Target, a flavin reductase family protein: MEINMALYSEYIEKAAEILPKGAFLTTFDGSKVNTMTIGWGTFGFQWGIPTAEVMVRQSRFTKEILDNSMEFTLTFPLDSSMQKELGGCGQKSGRDCDKIKEFNLTTVSAKEISTPVVACKGIAFECKVIAKTEMTTESTNPEVMDKWYKSGDLHTVYYAKVLACYELD

Starting nanobody, numbered sequentially along the chain: QVQLQESGGGLVQAGGSLRLSCAASGIIFDRYIAAWYRQTPGKQRERIAIIFRSGTINYVDSVKGRFTISRDDAKNTMYLQMNSLIPEDTAVYYCNLARFRGTILETFWGRGTQVTVSS

Predicted starting complex, target first:
């Protein structure tokens, strides 16, 4: 699979601008779809391929699914119409509710992977995890630990090949 | 019309091996998640192995290391190699295909094949 690098560059520029406002990180266990809100991540070029990195706290339901499926989609809403849904999906666990139904989210099928895409006016990325790292206290700057991890619950960092990126209607 | 047909089940002694096959017709096989489930009487159907479209494979702990799922997209067939069988593996085994078509999760099931492991 080959991605158009000019389009990738354009879409990651827009996605990076949107990310602090929130994006949907979507996973699929083969039966049920789960989504969560993320505000942190990176885009890059690693191992000779276009990549995306996402961070998932060890306590999140998404980690359990993602460790088994090793694929995910990202949806970056282009406008503010999804802010209520982003807020809700960031606060609730998919262990406790079906977030897709609870927040009236729509999904559409992905082009390259099994995990569907949360549909809205936005930018989608389809990703296959190729590496992950578990953050540890030993490997993390003490100031970062103090500011973001006082109560524990460190992140797993997932490094993924971007298989497709495109604008959603 | 989509049809899934399991084969390869039967009676086997503990420690033995079986290979299950699931032939699919009426679909483009490589667009689907492929999985094996099993069910014992009175219990819910349990997914034991899965291949995602991305190629990722996962197993439940009780079969990890003993069972191997594989697929041959050219033949529209998936397989479950079951080694080191134990009586607790006795169940009806079902093949399963799933994918999203738009907003709908499309799912197909085989009729099931009985595996009986005697001690």
């Amino acid at each position: 699979m080959e991605i158009n690098m000019a389009l990738y560059s354009e879409y990651i520029e827009k996605a990076a601008e949107i990310l602090p406002k929130g994006a949907f990180l979507t996973t699929f266990d083969g039966s049920k779809v789960n989504t969560m809100t993320i505000g942190w991540g990176t885009f890059g070029f690693q191992w000779g391929i276009p990549t995306a990195e996402v961070m998932v706290r060890q306590s999140r339901f998404t980690k359990e699914i993602l460790d088994n499926s090793m694929e995910f989609t990202l949806t970056f809403p282009l406008d503010s119409s999804m802010q209520k849904e982003l807020g809700g999906c960031g606060q609730k666990s998919g262990r406790d509710c079906d977030k897709i139904k609870e927040f009236n989210l729509t999904t559409v099928s992905a082009k390259e992977i099994s995990t569907p895409v949360v549909a809205c006016k936005g930018i989608a990325f389809e990703c296959k995890v190729i590496a992950k790292t578990e953050m540890t206290t030993e490997s993390t700057n003490p100031e970062v630990m103090d500011k973001w991890y006082k109560s524990g619950d460190l992140h797993t960092v997932y490094y993924a090949k971007v298989l497709a990126c495109y604008e959603l209607d | 019309q989509v049809q899934l047909q399991e084969s390869g089940g039967g009676l086997v002694q503990a420690g033995g091996s079986l290979r299950l096959s699931c032939a699919a017709s009426g679909i483009i096989f490589d667009r689907y998640i492929a999985a094996w489930y099993r069910q014992t009487p009175g219990k819910q159907r349990e997914r034991i192995a899965i291949i995602f479209r991305s190629g990722t494979i996962n197993y439940v702990d009780s079969v990890k290391g003993r069972f191997t799922i594989s697929r041959d997209d050219a033949k529209n067939t998936m397989y479950l190699q079951m080694n080191s069988l134990i009586p607790e593996d006795t169940a009806v085994y079902y093949c399963n295909l799933a994918r999203f078509r738009g907003t709908i999760l499309e799912t197909f099931w085989g009729r099931g094949t009985q595996v009986t492991v005697s001690s």

All structures and binding outcomes here were predicted by computation, not measured.

## Candidate 1: R53D

In the binder's CDR2, R53 lay against target I113 and S114 and hydrogen-bonded to S114 and the K111 backbone. Relative to the starting baseline, R53D made the predicted interaction neither stronger nor weaker, and was not kept. The aspartate only grazed target E112, I113 and S114. Binder R31 picked up a bond to the K111 backbone, which may have offset the loss.

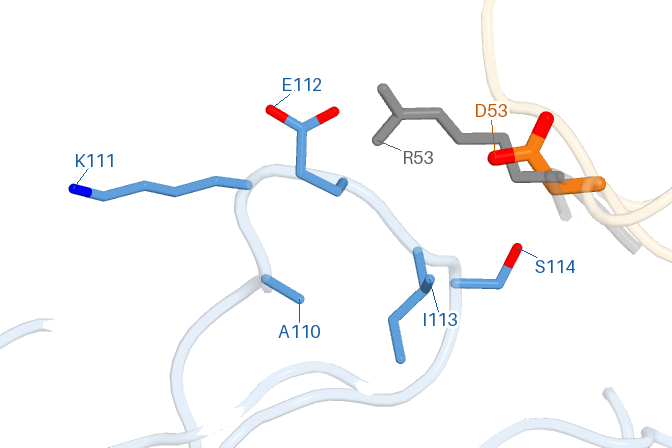
R53D beside target K111 to S114, with the old side chain gray, the new one orange and target residues blue. Only one of the repeated predictions is pictured each time, with dashes for its possible hydrogen bonds; some don't hold up in repeat predictions, and the text doesn't count them.

## Candidate 2: F100G

F100, in CDR3, rested on target F28, V33 and P116. F100G was worth a look because it severely impaired predicted binding; it was dropped. No reliable pose emerged, so new contacts could not be read. Glycine probably left this hydrophobic patch uncovered and may also have loosened the loop.

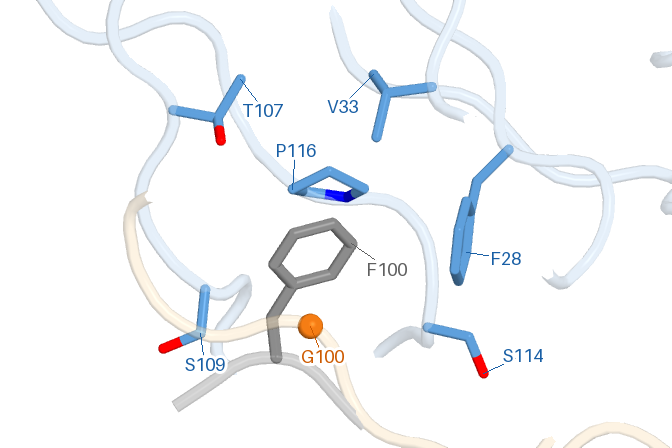
F100G laid onto the earlier design's pose, near target F28, V33 and P116.

## Candidate 3: A98K

A98, in CDR3, made only glancing contact with target G30. The binder with A98K was a stronger predicted hit and became the baseline. The lysine hydrogen-bonded to target S31 and the G30 backbone. Its length and terminal amine likely let it reach polar groups that alanine could not.

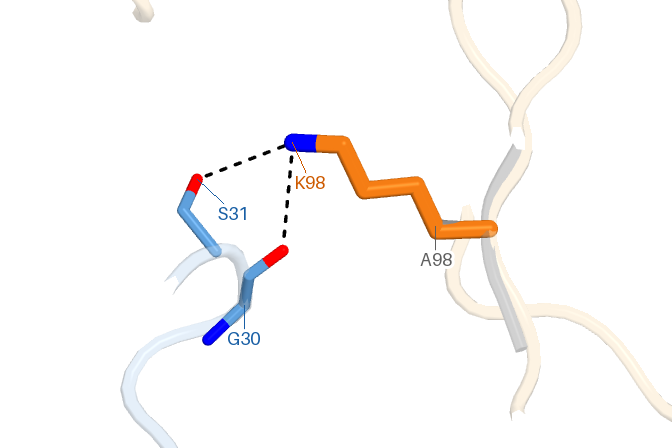
A98K beside target G30 and S31.

## Candidate 4: S54V

S54, in CDR2, hydrogen-bonded to target E71 and met K128 through packing and a backbone bond. Relative to the baseline, S54V strengthened the modelled interaction and was carried forward. Valine gave up the E71 bond, kept the one to K128, and nestled against target E71, I113 and K128. The added packing apparently outweighed the lost hydroxyl.

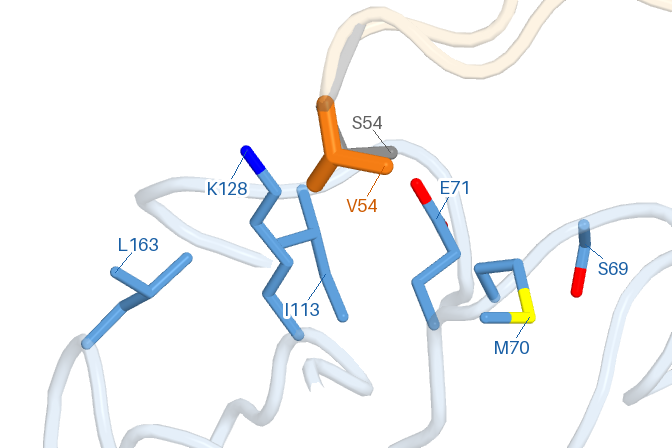
S54V among target E71, I113 and K128.

## Candidate 5: A34V

A34, in CDR1, had no lasting contact with the target. A34V did not move predicted binding, and the baseline stood. Valine formed no steady contact either, so the extra bulk probably had nothing on the target to engage. Binder N58 lost a bond to the target N68 backbone at no evident cost.

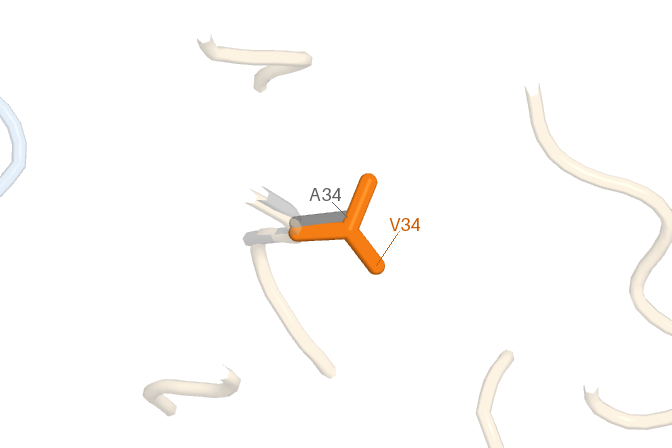
A34V, with no target residue close enough to draw.

## Candidate 6: I33T, V54S and T103S

I33 in CDR1 leaned on target F28 and S114, V54 in CDR2 on E71, I113 and K128, while T103 in CDR3 skimmed target T106 and T107. The binder with I33T, V54S and T103S was a stronger predicted hit, and all three edits entered the baseline.

T33 hydrogen-bonded to target S114. The restored S54 bonded to target E71 through side chain and backbone, retaining the packing and the K128 bond. S103 bonded to the target T107 backbone, also through side chain and backbone. Binder F52 gained packing against target G30, E71 and S114, while binder N58 lost its bond to the N68 backbone. Small hydroxyl side chains plausibly suited these polar sites, but no single edit could be credited.

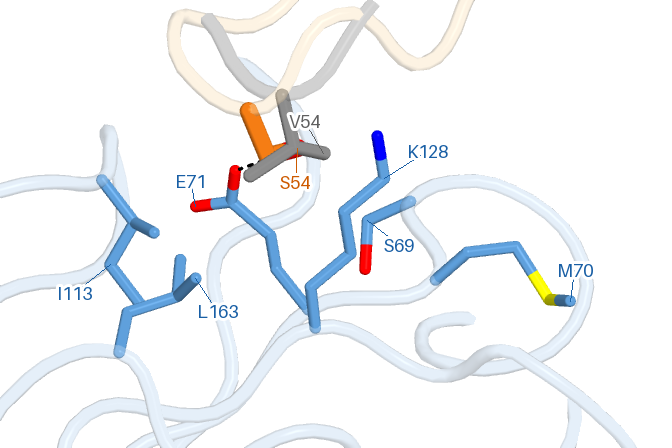
V54S among target E71, I113 and K128.

## Candidate 7: F52Q

F52, in CDR2, contacted target F28, D29, G30, S69, E71 and S114. Relative to the baseline, F52Q made the computed interaction far weaker and was discarded. Glutamine offered just a hydrogen bond to target S114, and binder S54 lost its backbone bond to target E71. A polar contact seemingly could not replace the ring's broad packing.

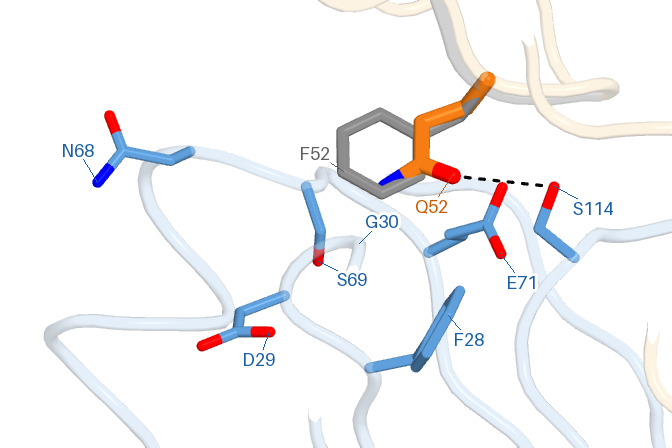
F52Q amid target F28, D29, S69, E71 and S114.

## Candidate 8: G102P

G102, in CDR3, brushed target T107, V108 and S109. G102P was notable for sharply impairing predicted binding, and glycine stayed. Proline settled against target T106, but binder S103 lost a bond to the target T107 backbone and binder L105 came away from target S31. Proline's restricted backbone probably forced the loop out of a shape that glycine allowed.

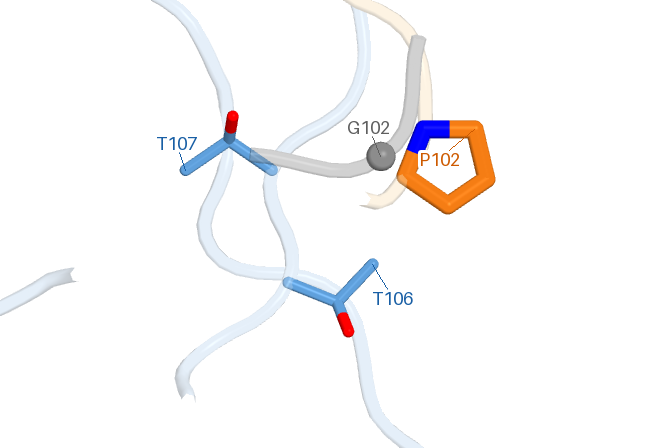
G102P near target T106 and T107, with the old binder laid onto the new pose.

## Candidate 9: I50Y

I50, in CDR2, lightly touched target D29 and G30. The binder with I50Y was a far weaker predicted hit than the baseline and was set aside. Tyrosine only skimmed target D29, N68 and S69. Binder N58 and G102 gained bonds to target N68 and S109, respectively, but binder F52 lost packing with D29, R53 lost packing with S114, and S54 lost its backbone bond to E71. The larger ring may have nudged CDR2 out of position.

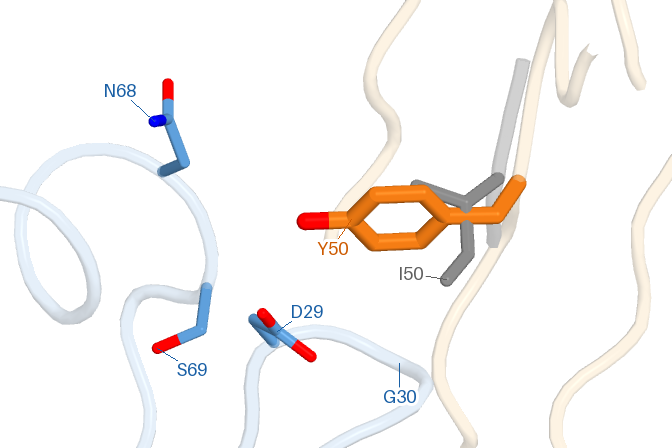
I50Y near target D29, G30, N68 and S69.

## Candidate 10: K98E

In this baseline, K98 of CDR3 only grazed target G30 and S31. K98E made the predicted interaction far weaker, so lysine remained. No dependable pose was found, and lysine's faint contacts did not explain so large a drop. Repulsion from nearby target D29 was one possibility.

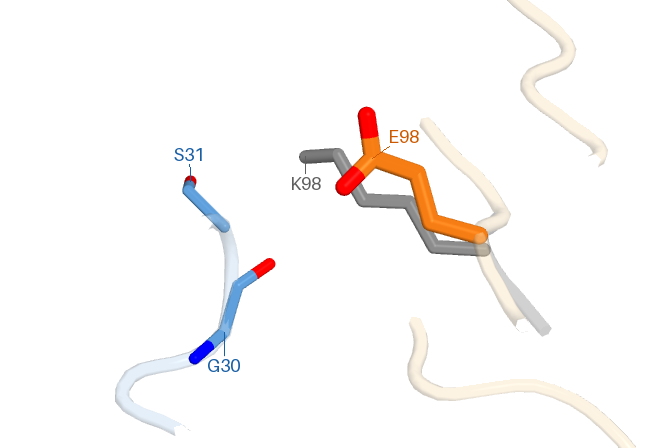
K98E laid onto the earlier design's pose, beside target G30 and S31.

## Candidate 11: R53Y

R53, in CDR2, now bonded to the backbones of target K111 and I113 and lay along E112 to S114. R53Y merited attention because it impaired modelled binding; it was not kept. Tyrosine preserved that packing and a backbone bond to S114, but lost the K111 and I113 bonds. Binder F52 also lost contact with target S114, and binder S54 loosened from target E71. Since aspartate had been tolerated on the starting baseline, disturbance by the bulky ring seemed a likelier cause than lost charge.

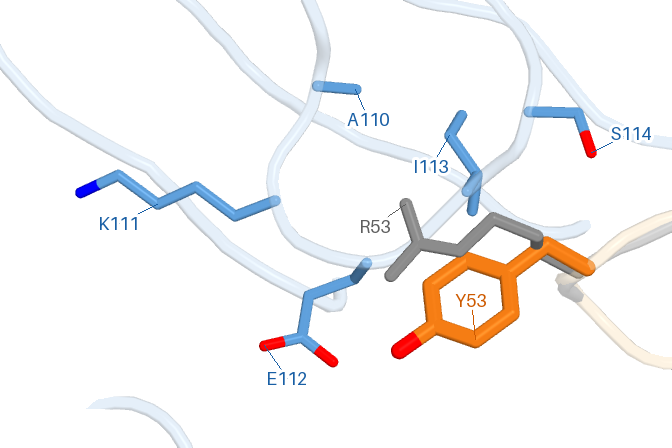
R53Y beside target K111, E112, I113 and S114.

## Candidate 12: N58V

N58, in CDR2, sat against target N68 and hydrogen-bonded to it. The binder with N58V was a comparable predicted hit, leaving the baseline unchanged. Valine kept the packing without the bond, suggesting that the bond contributed little.

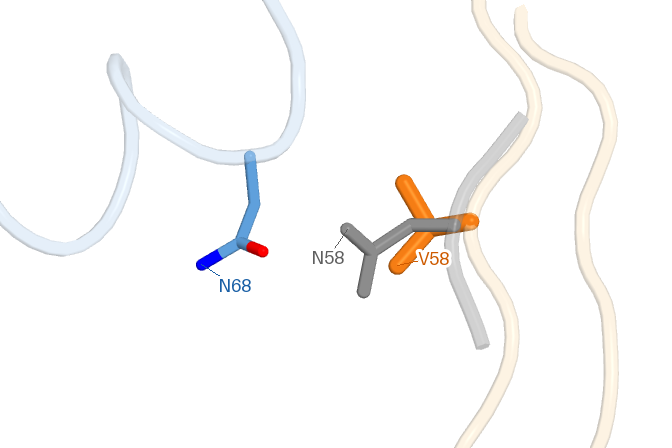
N58V beside target N68.

## Candidate 13: F100S

F100, in CDR3, covered target F28, V33, S109 and P116, with a backbone bond to S109. Relative to the baseline, F100S weakened the computed interaction and was dropped. Serine kept that bond but packed only against P116. Binder G102 gained a bond to the target T107 backbone as binder S103 lost one. As with glycine, lost hydrophobic coverage was the likely cost.

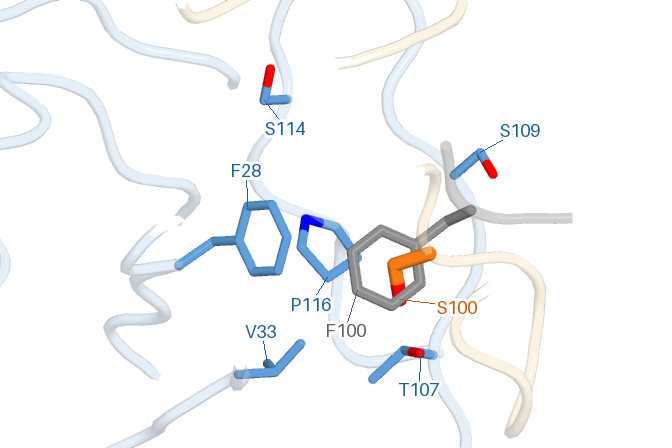
F100S near target F28, V33, S109 and P116.

## Candidate 14: T33S, R101Y and L105A

T33 in CDR1 bonded to target S114; in CDR3, R101 brushed target S109 and L105 rested on target F28 and S31. Together, T33S, R101Y and L105A greatly impaired predicted binding, and none was retained. The binder adopted a different pose, in which S33 and A105 had no steady contacts and Y101 scarcely reached target T107. Lost packing on target F28 may have contributed, but the edits' effects could not be separated.

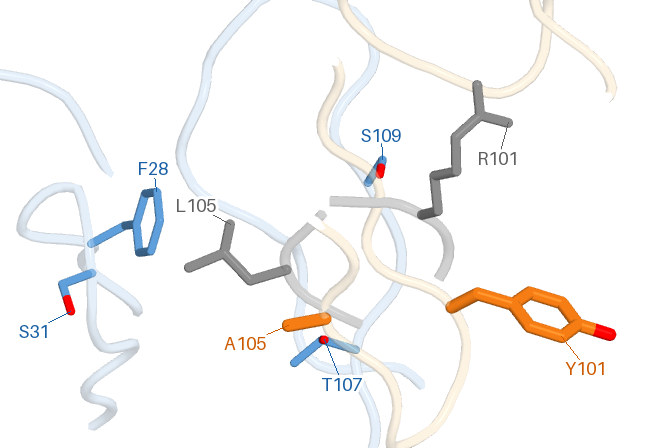
L105A and R101Y near target F28, S31, T107 and S109.

## Candidate 15: S54A

S54, in CDR2, sat among target E71, I113 and K128, its hydroxyl bonded to E71. The binder with S54A was predicted to be a comparable hit, and the baseline stood. Alanine kept the packing and the backbone bonds to E71 and K128, though binder F100 lost its bond to target S109. As with valine, the hydroxyl appeared dispensable.

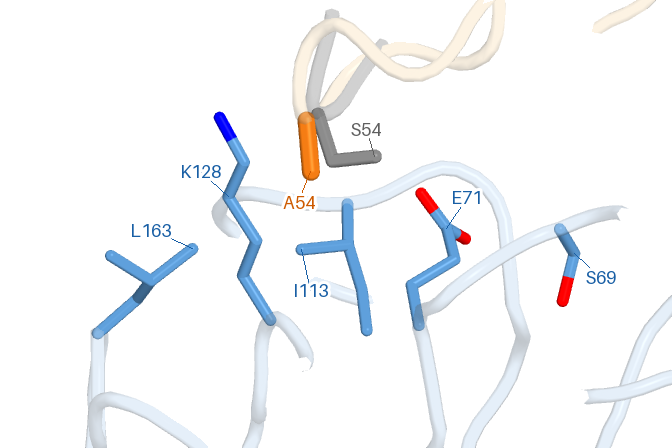
S54A among target E71, I113 and K128.

## Final design

Candidate 6 was the best overall, with far better predicted binding than the start, from which it differed by I33T, A98K and T103S.

Final sequence: QVQLQESGGGLVQAGGSLRLSCAASGIIFDRYTAAWYRQTPGKQRERIAIIFRSGTINYVDSVKGRFTISRDDAKNTMYLQMNSLIPEDTAVYYCNLKRFRGSILETFWGRGTQVTVSS

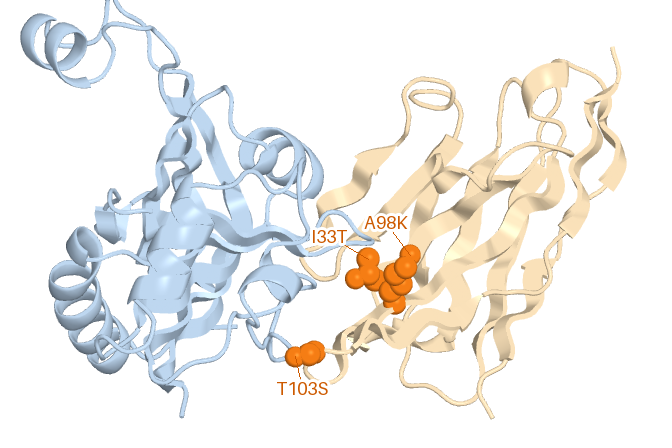
The whole final complex, with the target pale blue, the binder pale orange and side chains that differ from the start as orange spheres.

## What this target wants

The predictions favored two aromatic anchors on the binder: F52 against target F28 to G30, S69, E71 and S114, and F100 over the hydrophobic patch of target F28, V33 and P116. They preferred lysine at binder position 98, near target G30 and S31. Small hydrogen-bonding residues at 33 and 103, facing target S114 and T107, were favored as part of a combined change. Binder R47, T56 and L105 also made contacts but were never edited alone.

Binder position 54 accepted serine, alanine or valine, 58 accepted asparagine or valine, and 53 took arginine or, on the starting design, aspartate. The predictions disfavored removing either anchor ring, or placing tyrosine at 50 or 53, glutamate at 98, or proline in place of the flexible G102.